User: The binder, a 72-residue minibinder, covers a mostly helical patch of aromatic and polar residues on N-acetylmuramoyl-L-alanine amidase from Paenibacillus larvae.

Target: MPSFIERIKQAYSEGEEVDMNRTLQLEDWQWKQLYDNMGKAWNAGKFTDWNWMVKIENRCLTVDELAWLNNHILASSL

Starting design: MSLEELAALIDKYVKESDDPESAVNLSEYKWIMLLMDKGEASPRARKRYKELDAYLEANAEKIMKKLAEVAQ

Modelled complex:
Amino acid sequence: MPSFIERIKQAYSEGEEVDMNRTLQLEDWQWKQLYDNMGKAWNAGKFTDWNWMVKIENRCLTVDELAWLNNHILASSL
Amino acid sequence: MSLEELAALIDKYVKESDDPESAVNLSEYKWIMLLMDKGEASPRARKRYKELDAYLEANAEKIMKKLAEVAQ
């Protein structure tokens, strides 16, 4: 068993920051579902800029972008 | 040409084009065409389709030339 001090050093050396700018890590079927669902939101008038759909189609939408867009759609639905 | 064949051609255009504006607009145009074929296009989608028609006619020479290239 590593000593208490060694366990503390290991825990801090393994810390990672979440990079909210990373591209979404989705499987193919999840990208397709996201595209279809956002297309329905666009058709319903929840957002207007087709560049959001292009980012999803190219699989380059980031975590921050998804969070912003989801909040915008939610607010437009209230 | 069938709607399916046209949609596939637009997909190829979007992948191979070095013109982001026409790629984005054709991608949107294709989506709306598919919605209209299913009878699901909202009033806002139909309005946007007319705007995209005008864009495509204004840029027809460039777009048709590239479409012919990717069709080969």

How do they meet?

Reply: All structures and binding outcomes here are computed predictions, not experimental measurements. The binder's second helix lies across target Y35, G39, W42, W50 and V54. The following loop hydrogen-bonds to target N43, and the third helix leans on target W42.

User: Binder R48, in the third helix, rests against target W42. How does R48M alter the interaction?

Reply: Predicted binding is essentially unaltered, so R48 stays. Methionine only grazes W42, and new contacts elsewhere, including a salt bridge from binder K30 to target E57, bring no net gain.

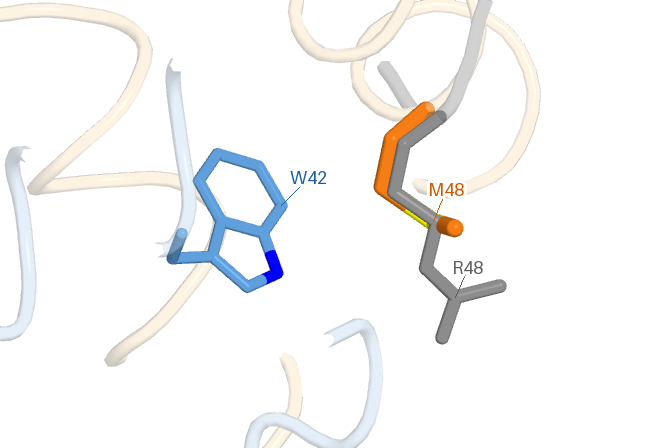
R48M beside target W42, with the old side chain gray, the new one orange and target residues blue. Throughout, dashed lines are the polar contacts of just the one model drawn; some don't hold up in repeat predictions, and the text doesn't count them.

User: In the second helix, S27 hydrogen-bonds to target W50 and E57, while E28 touches target W42 and W50. Suppose S27W and E28F are introduced: what happens?

Reply: Binding is expected to weaken. No reliable pose emerges; the two rings may crowd the interface, but their effects cannot be separated.

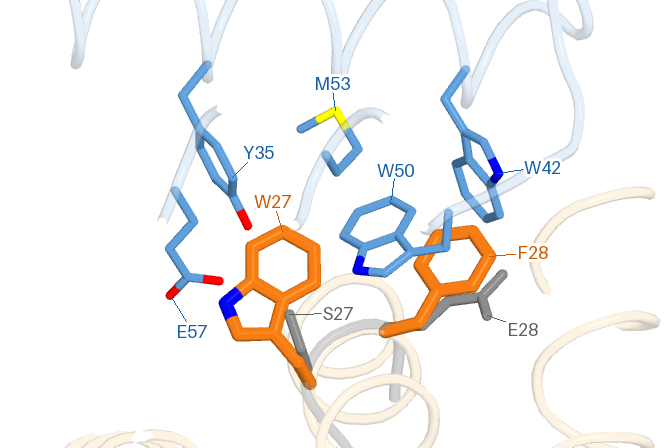
S27W and E28F overlaid on the earlier pose, near target Y35, W42, W50 and E57.

User: Binder I32 and R48 both touch target W42. Would a variant with I32F and R48M beat the best design so far?

Reply: Probably not; it is predicted to fall short, with an uncertain placement. Since R48M alone is neutral, suspicion falls on the bulkier phenylalanine or the combination.

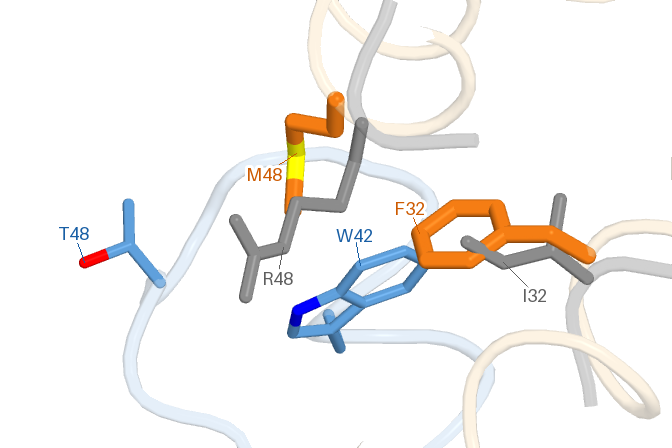
I32F and R48M overlaid on the earlier pose, near target W42 and T48.

User: Loop residue E40 hydrogen-bonds to target N43 through its backbone. Tell me whether E40D leaves binding better or worse.

Reply: Neither; modelled binding is about equal, and E40 stays. Aspartate keeps the bond, which presumably needs no particular side chain length.

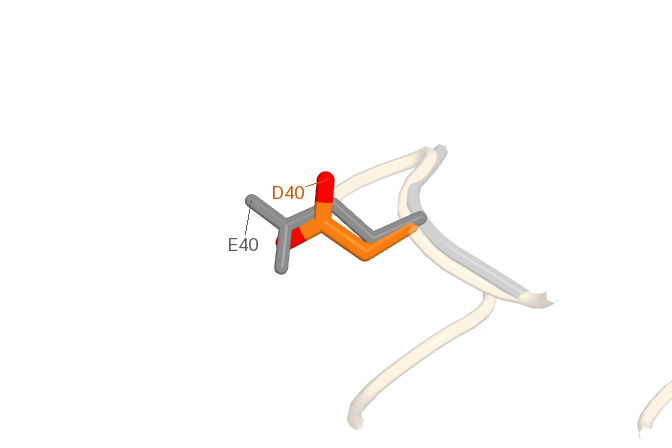
E40D, with no target residue near enough to draw.

User: S27 bonds to target W50 and E57, and R48 meets target W42. Is binding worse or better with S27F and R48F?

Reply: Worse, by prediction, and without a dependable pose. A ring replacing the small serine may fit poorly, though R48F could also contribute.

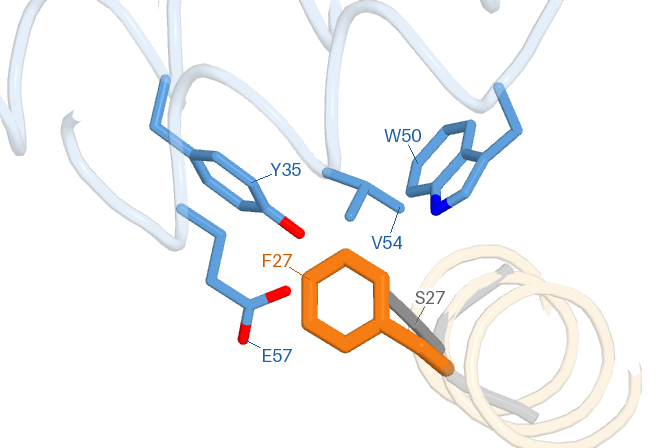
S27F overlaid on the earlier pose, near target Y35, W50, V54 and E57.

User: Loop residue A41 just brushes target N43. How does A41M change the interaction?

Reply: Computed binding hardly changes, so the starting design stands. Methionine also just brushes N43, suggesting its extra length finds little to hold.

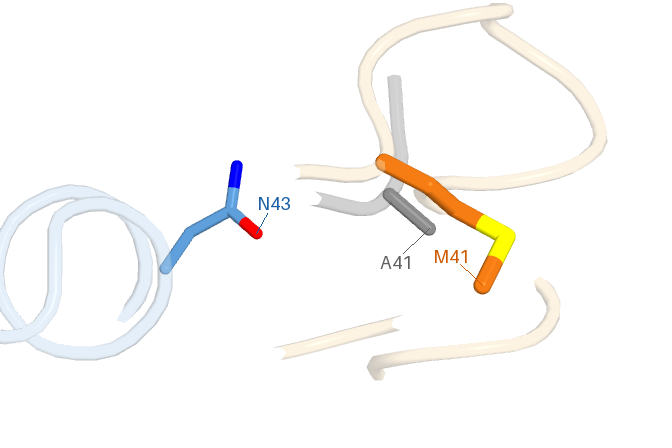
A41M beside target N43.

User: V24, in the second helix, sits against target W50 and V54. What happens if V24R is introduced?

Reply: Predicted binding improves greatly, making this the best design so far. Arginine keeps both contacts, and binder W31 gains a hydrogen bond to the backbone of target G39. Positive charge may suit the nearby acidic residues, though R24 shows no salt bridge.

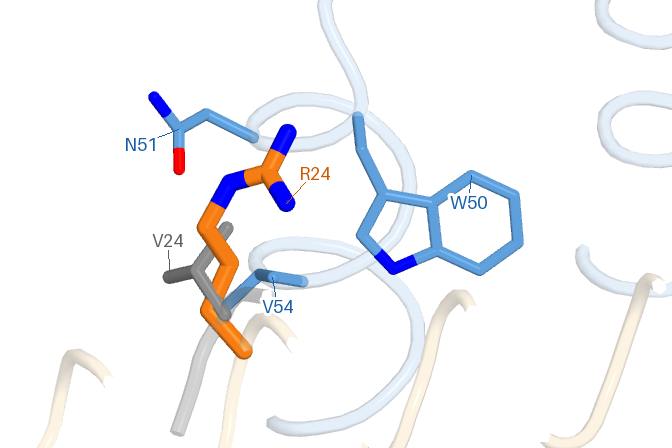
V24R beside target W50, N51 and V54.

User: In the third helix, R44 lies against target W42 and hydrogen-bonds to its backbone. Would adding R44T beat the V24R design?

Reply: No, it is predicted to fall far short. No trustworthy pose remains; short, branched threonine probably lacks arginine's reach.

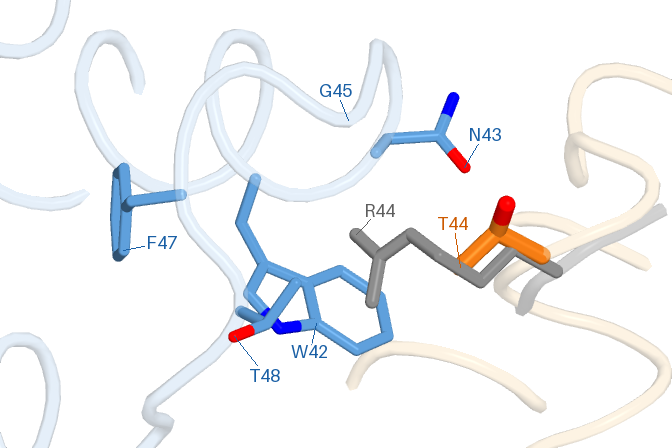
R44T near target W42, N43 and G45.

User: R24 touches target W50 and V54. Does R24K leave binding better or worse?

Reply: Neither; the predictions are about level, so R24 stays. Lysine keeps those contacts, touches target N51 and forms a salt bridge with target D49. Either long, positive side chain seems to serve.

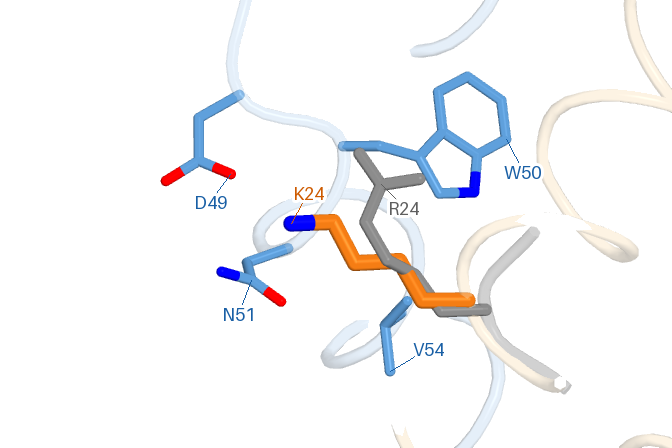
R24K among target D49, W50, N51 and V54.

User: And is binding worse or better with R24L, at that same contact with W50 and V54?

Reply: Far worse, as modelled. Leucine touches target W50 and N51 but loses V54, and the hydrogen bonds from binder S27 to target E57 and binder W31 to target G39 disappear. Its shape may shift how the helix sits.

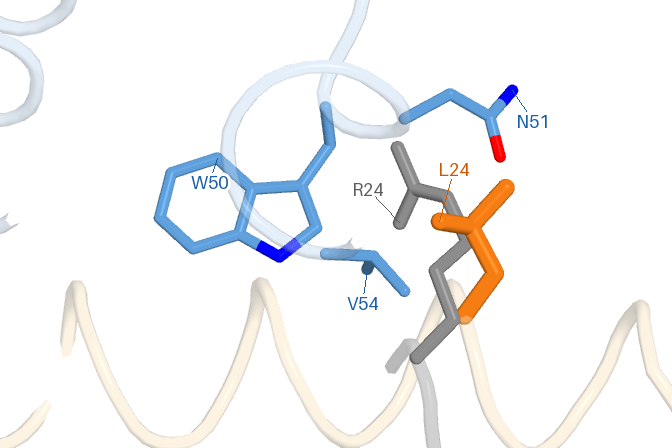
R24L beside target W50, N51 and V54.

User: W31, in the second helix, touches target Y35, D36, G39, W42 and W50, and bonds to G39's backbone. State how W31Y alters the interaction.

Reply: The predicted interaction is enhanced, and Y31 is carried forward with R24. Tyrosine gives up D36 and the hydrogen bond but keeps the other contacts, so its smaller ring may settle more comfortably among the target's aromatics.

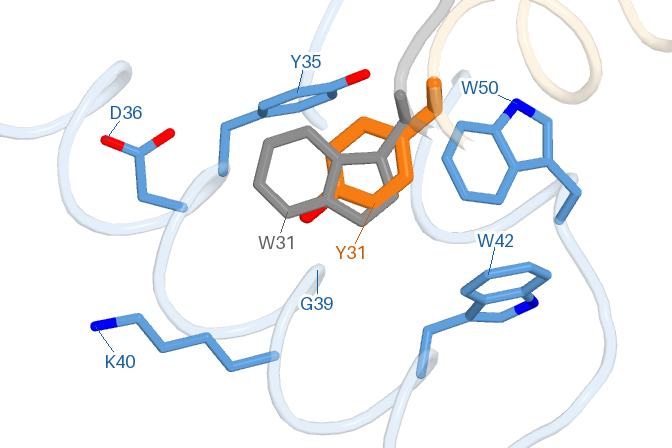
W31Y among target Y35, D36, G39, W42 and W50.

User: E28 rests on target W42 and W50. Suppose E28M is introduced: what follows?

Reply: Little change in binding is expected, and E28 stays. Methionine touches both tryptophans, while binder Y31 loses W42. The acidic tip seems dispensable here.

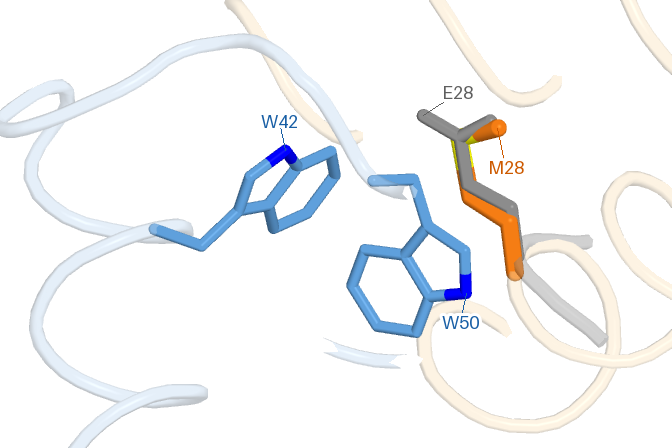
E28M beside target W42 and W50.

User: Y31 nestles among target Y35, G39, W42 and W50. Would a Y31V variant beat the best design so far?

Reply: No, its predicted binding is far weaker. Its placement is unresolved, and valine is probably too small to fill the ring's space.

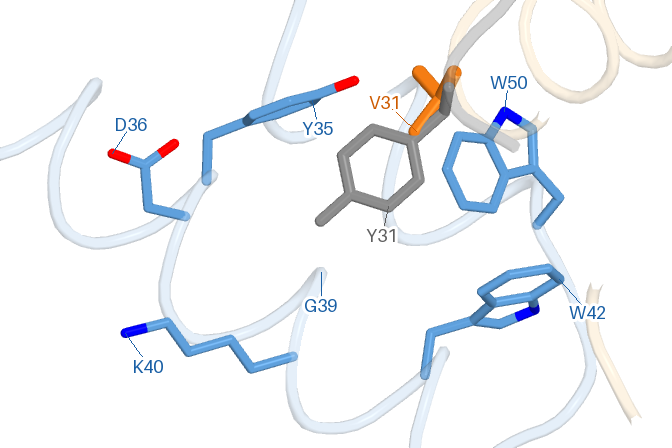
Y31V among target Y35, G39, W42 and W50.

User: Tell me whether Y31H, among those same four target residues, leaves binding better or worse.

Reply: Much worse in the predictions. Histidine retains W42 and W50 but loses Y35 and G39, suggesting that a smaller, more polar ring cannot span the site.

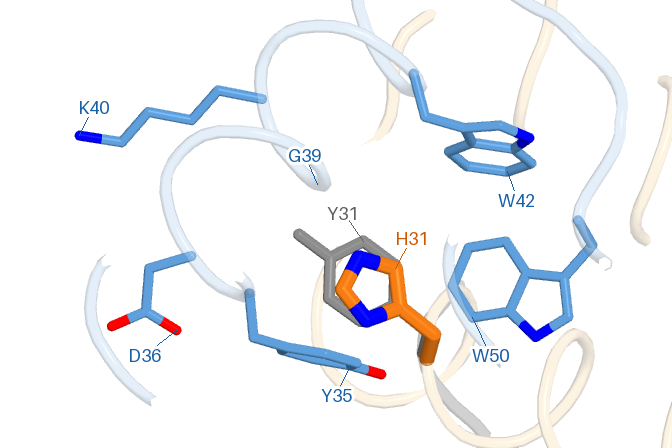
Y31H among target Y35, G39, W42 and W50.

User: R24 touches target W50 and V54, while binder loop residue S42 lies against target N43, hydrogen-bonding through backbone and side chain. Is binding worse or better with R24V and S42T?

Reply: Better, as computed, and both mutations are carried forward. V24 and T42 keep their predecessors' contacts. Binder R44 gains target N43 but loses its bond to W42's backbone, and binder S27 loses its bond to target E57. Threonine may steady the loop, but neither mutation is isolated, and the contacts do not explain why valine now serves well.

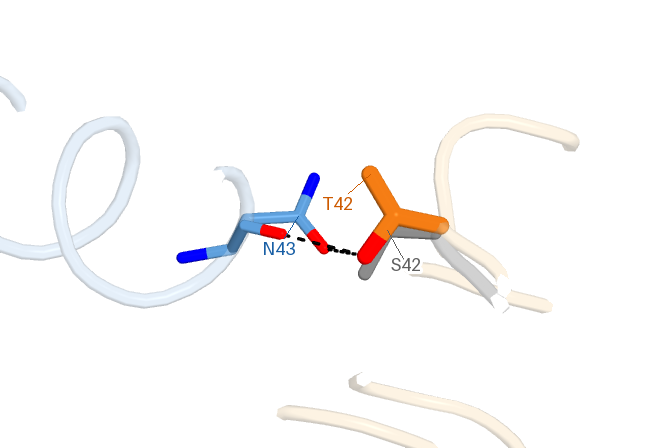
S42T beside target N43.

User: T42 now holds those bonds to target N43. How does T42Y alter the interaction?

Reply: The modelled interaction is diminished. Tyrosine touches target N43 and A44, but of its hydrogen bonds only the one from its own backbone survives. A hydroxyl close to the main chain probably suits N43 better.

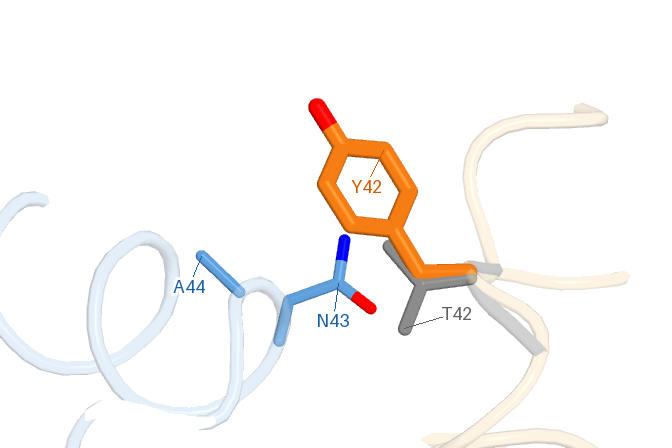
T42Y beside target N43 and A44.

User: V24 touches target W50 and V54, and R44 touches target W42, N43 and G45. What would V24R with R44K do?

Reply: Binding is expected to weaken. R24 keeps valine's contacts, whereas K44 only skims G45. That lost packing is a plausible cause, though the mutations come together.

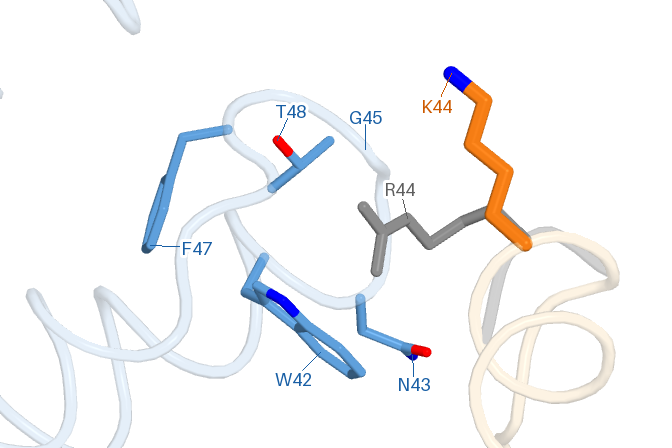
R44K near target W42, N43 and G45.

User: S27 hydrogen-bonds to target W50. Would S27W alone beat the best design so far?

Reply: Probably not; predicted binding is weaker. Tryptophan bonds to target Y35 and touches Y35, V54 and E57, but the W50 bond goes. Binder V24 also loses W50, and binder E28 loses W42, so the bulk may displace the helix.

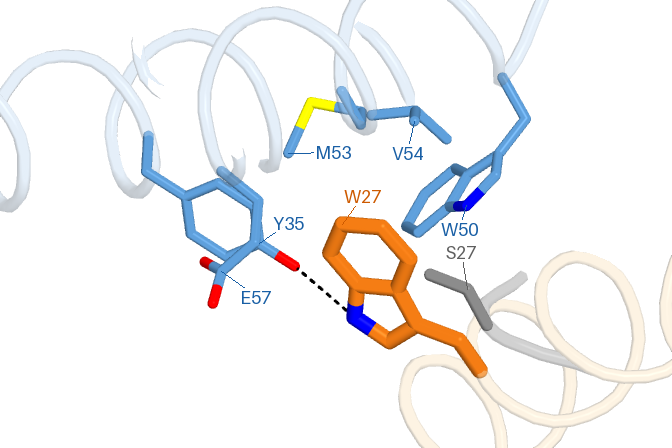
S27W among target Y35, W50, V54 and E57.

User: R44 touches target W42, N43 and G45, while A71, late in the same helix, makes no lasting contact. Do R44A and A71K leave binding better or worse?

Reply: Worse, by prediction. Neither new residue holds on to the target. Losing arginine's packing is the likelier reason, although an effect of A71K cannot be excluded.

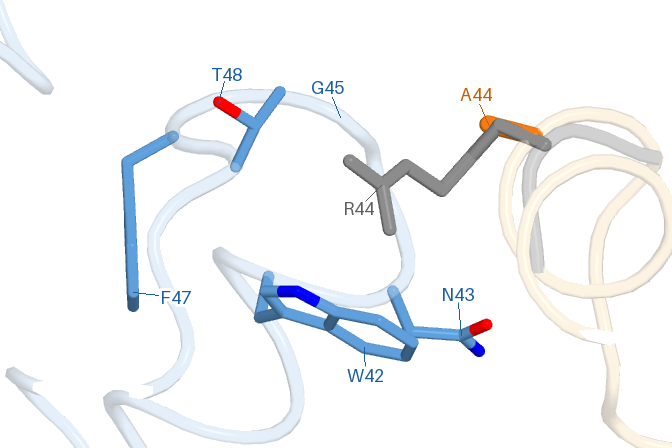
R44A near target W42, N43 and G45.

User: Which design is best overall?

Reply: The one carrying W31Y and S42T, with position 24 back at valine. It is predicted to bind far better than the start, with a confidently modelled interface.

Final design: MSLEELAALIDKYVKESDDPESAVNLSEYKYIMLLMDKGEATPRARKRYKELDAYLEANAEKIMKKLAEVAQ

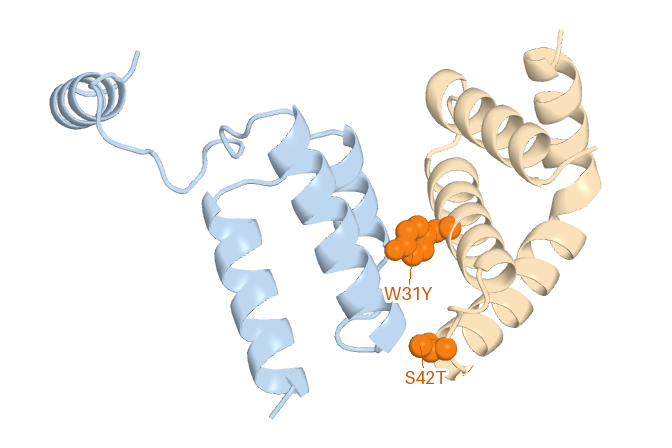
The final complex, with the target pale blue, the binder pale orange and side chains that differ from the start as orange spheres.

User: What does this target want from a binder?

Reply: The predictions favor covering target W42 and W50 while hydrogen-bonding to target N43. On the binder, that means a large aromatic at 31, preferably tyrosine; a small hydroxyl side chain at 42; serine at 27; and arginine at 44. Position 24 depends on context: arginine or lysine does well alongside W31 and S42, and valine alongside Y31 and T42. Methionine at 28, 41 or 48 and aspartate at 40 are tolerated without benefit.

The predictions disfavor bulky rings at 27 or 42, leucine at 24, and valine or histidine at 31, and every variant that replaces R44 fares worse.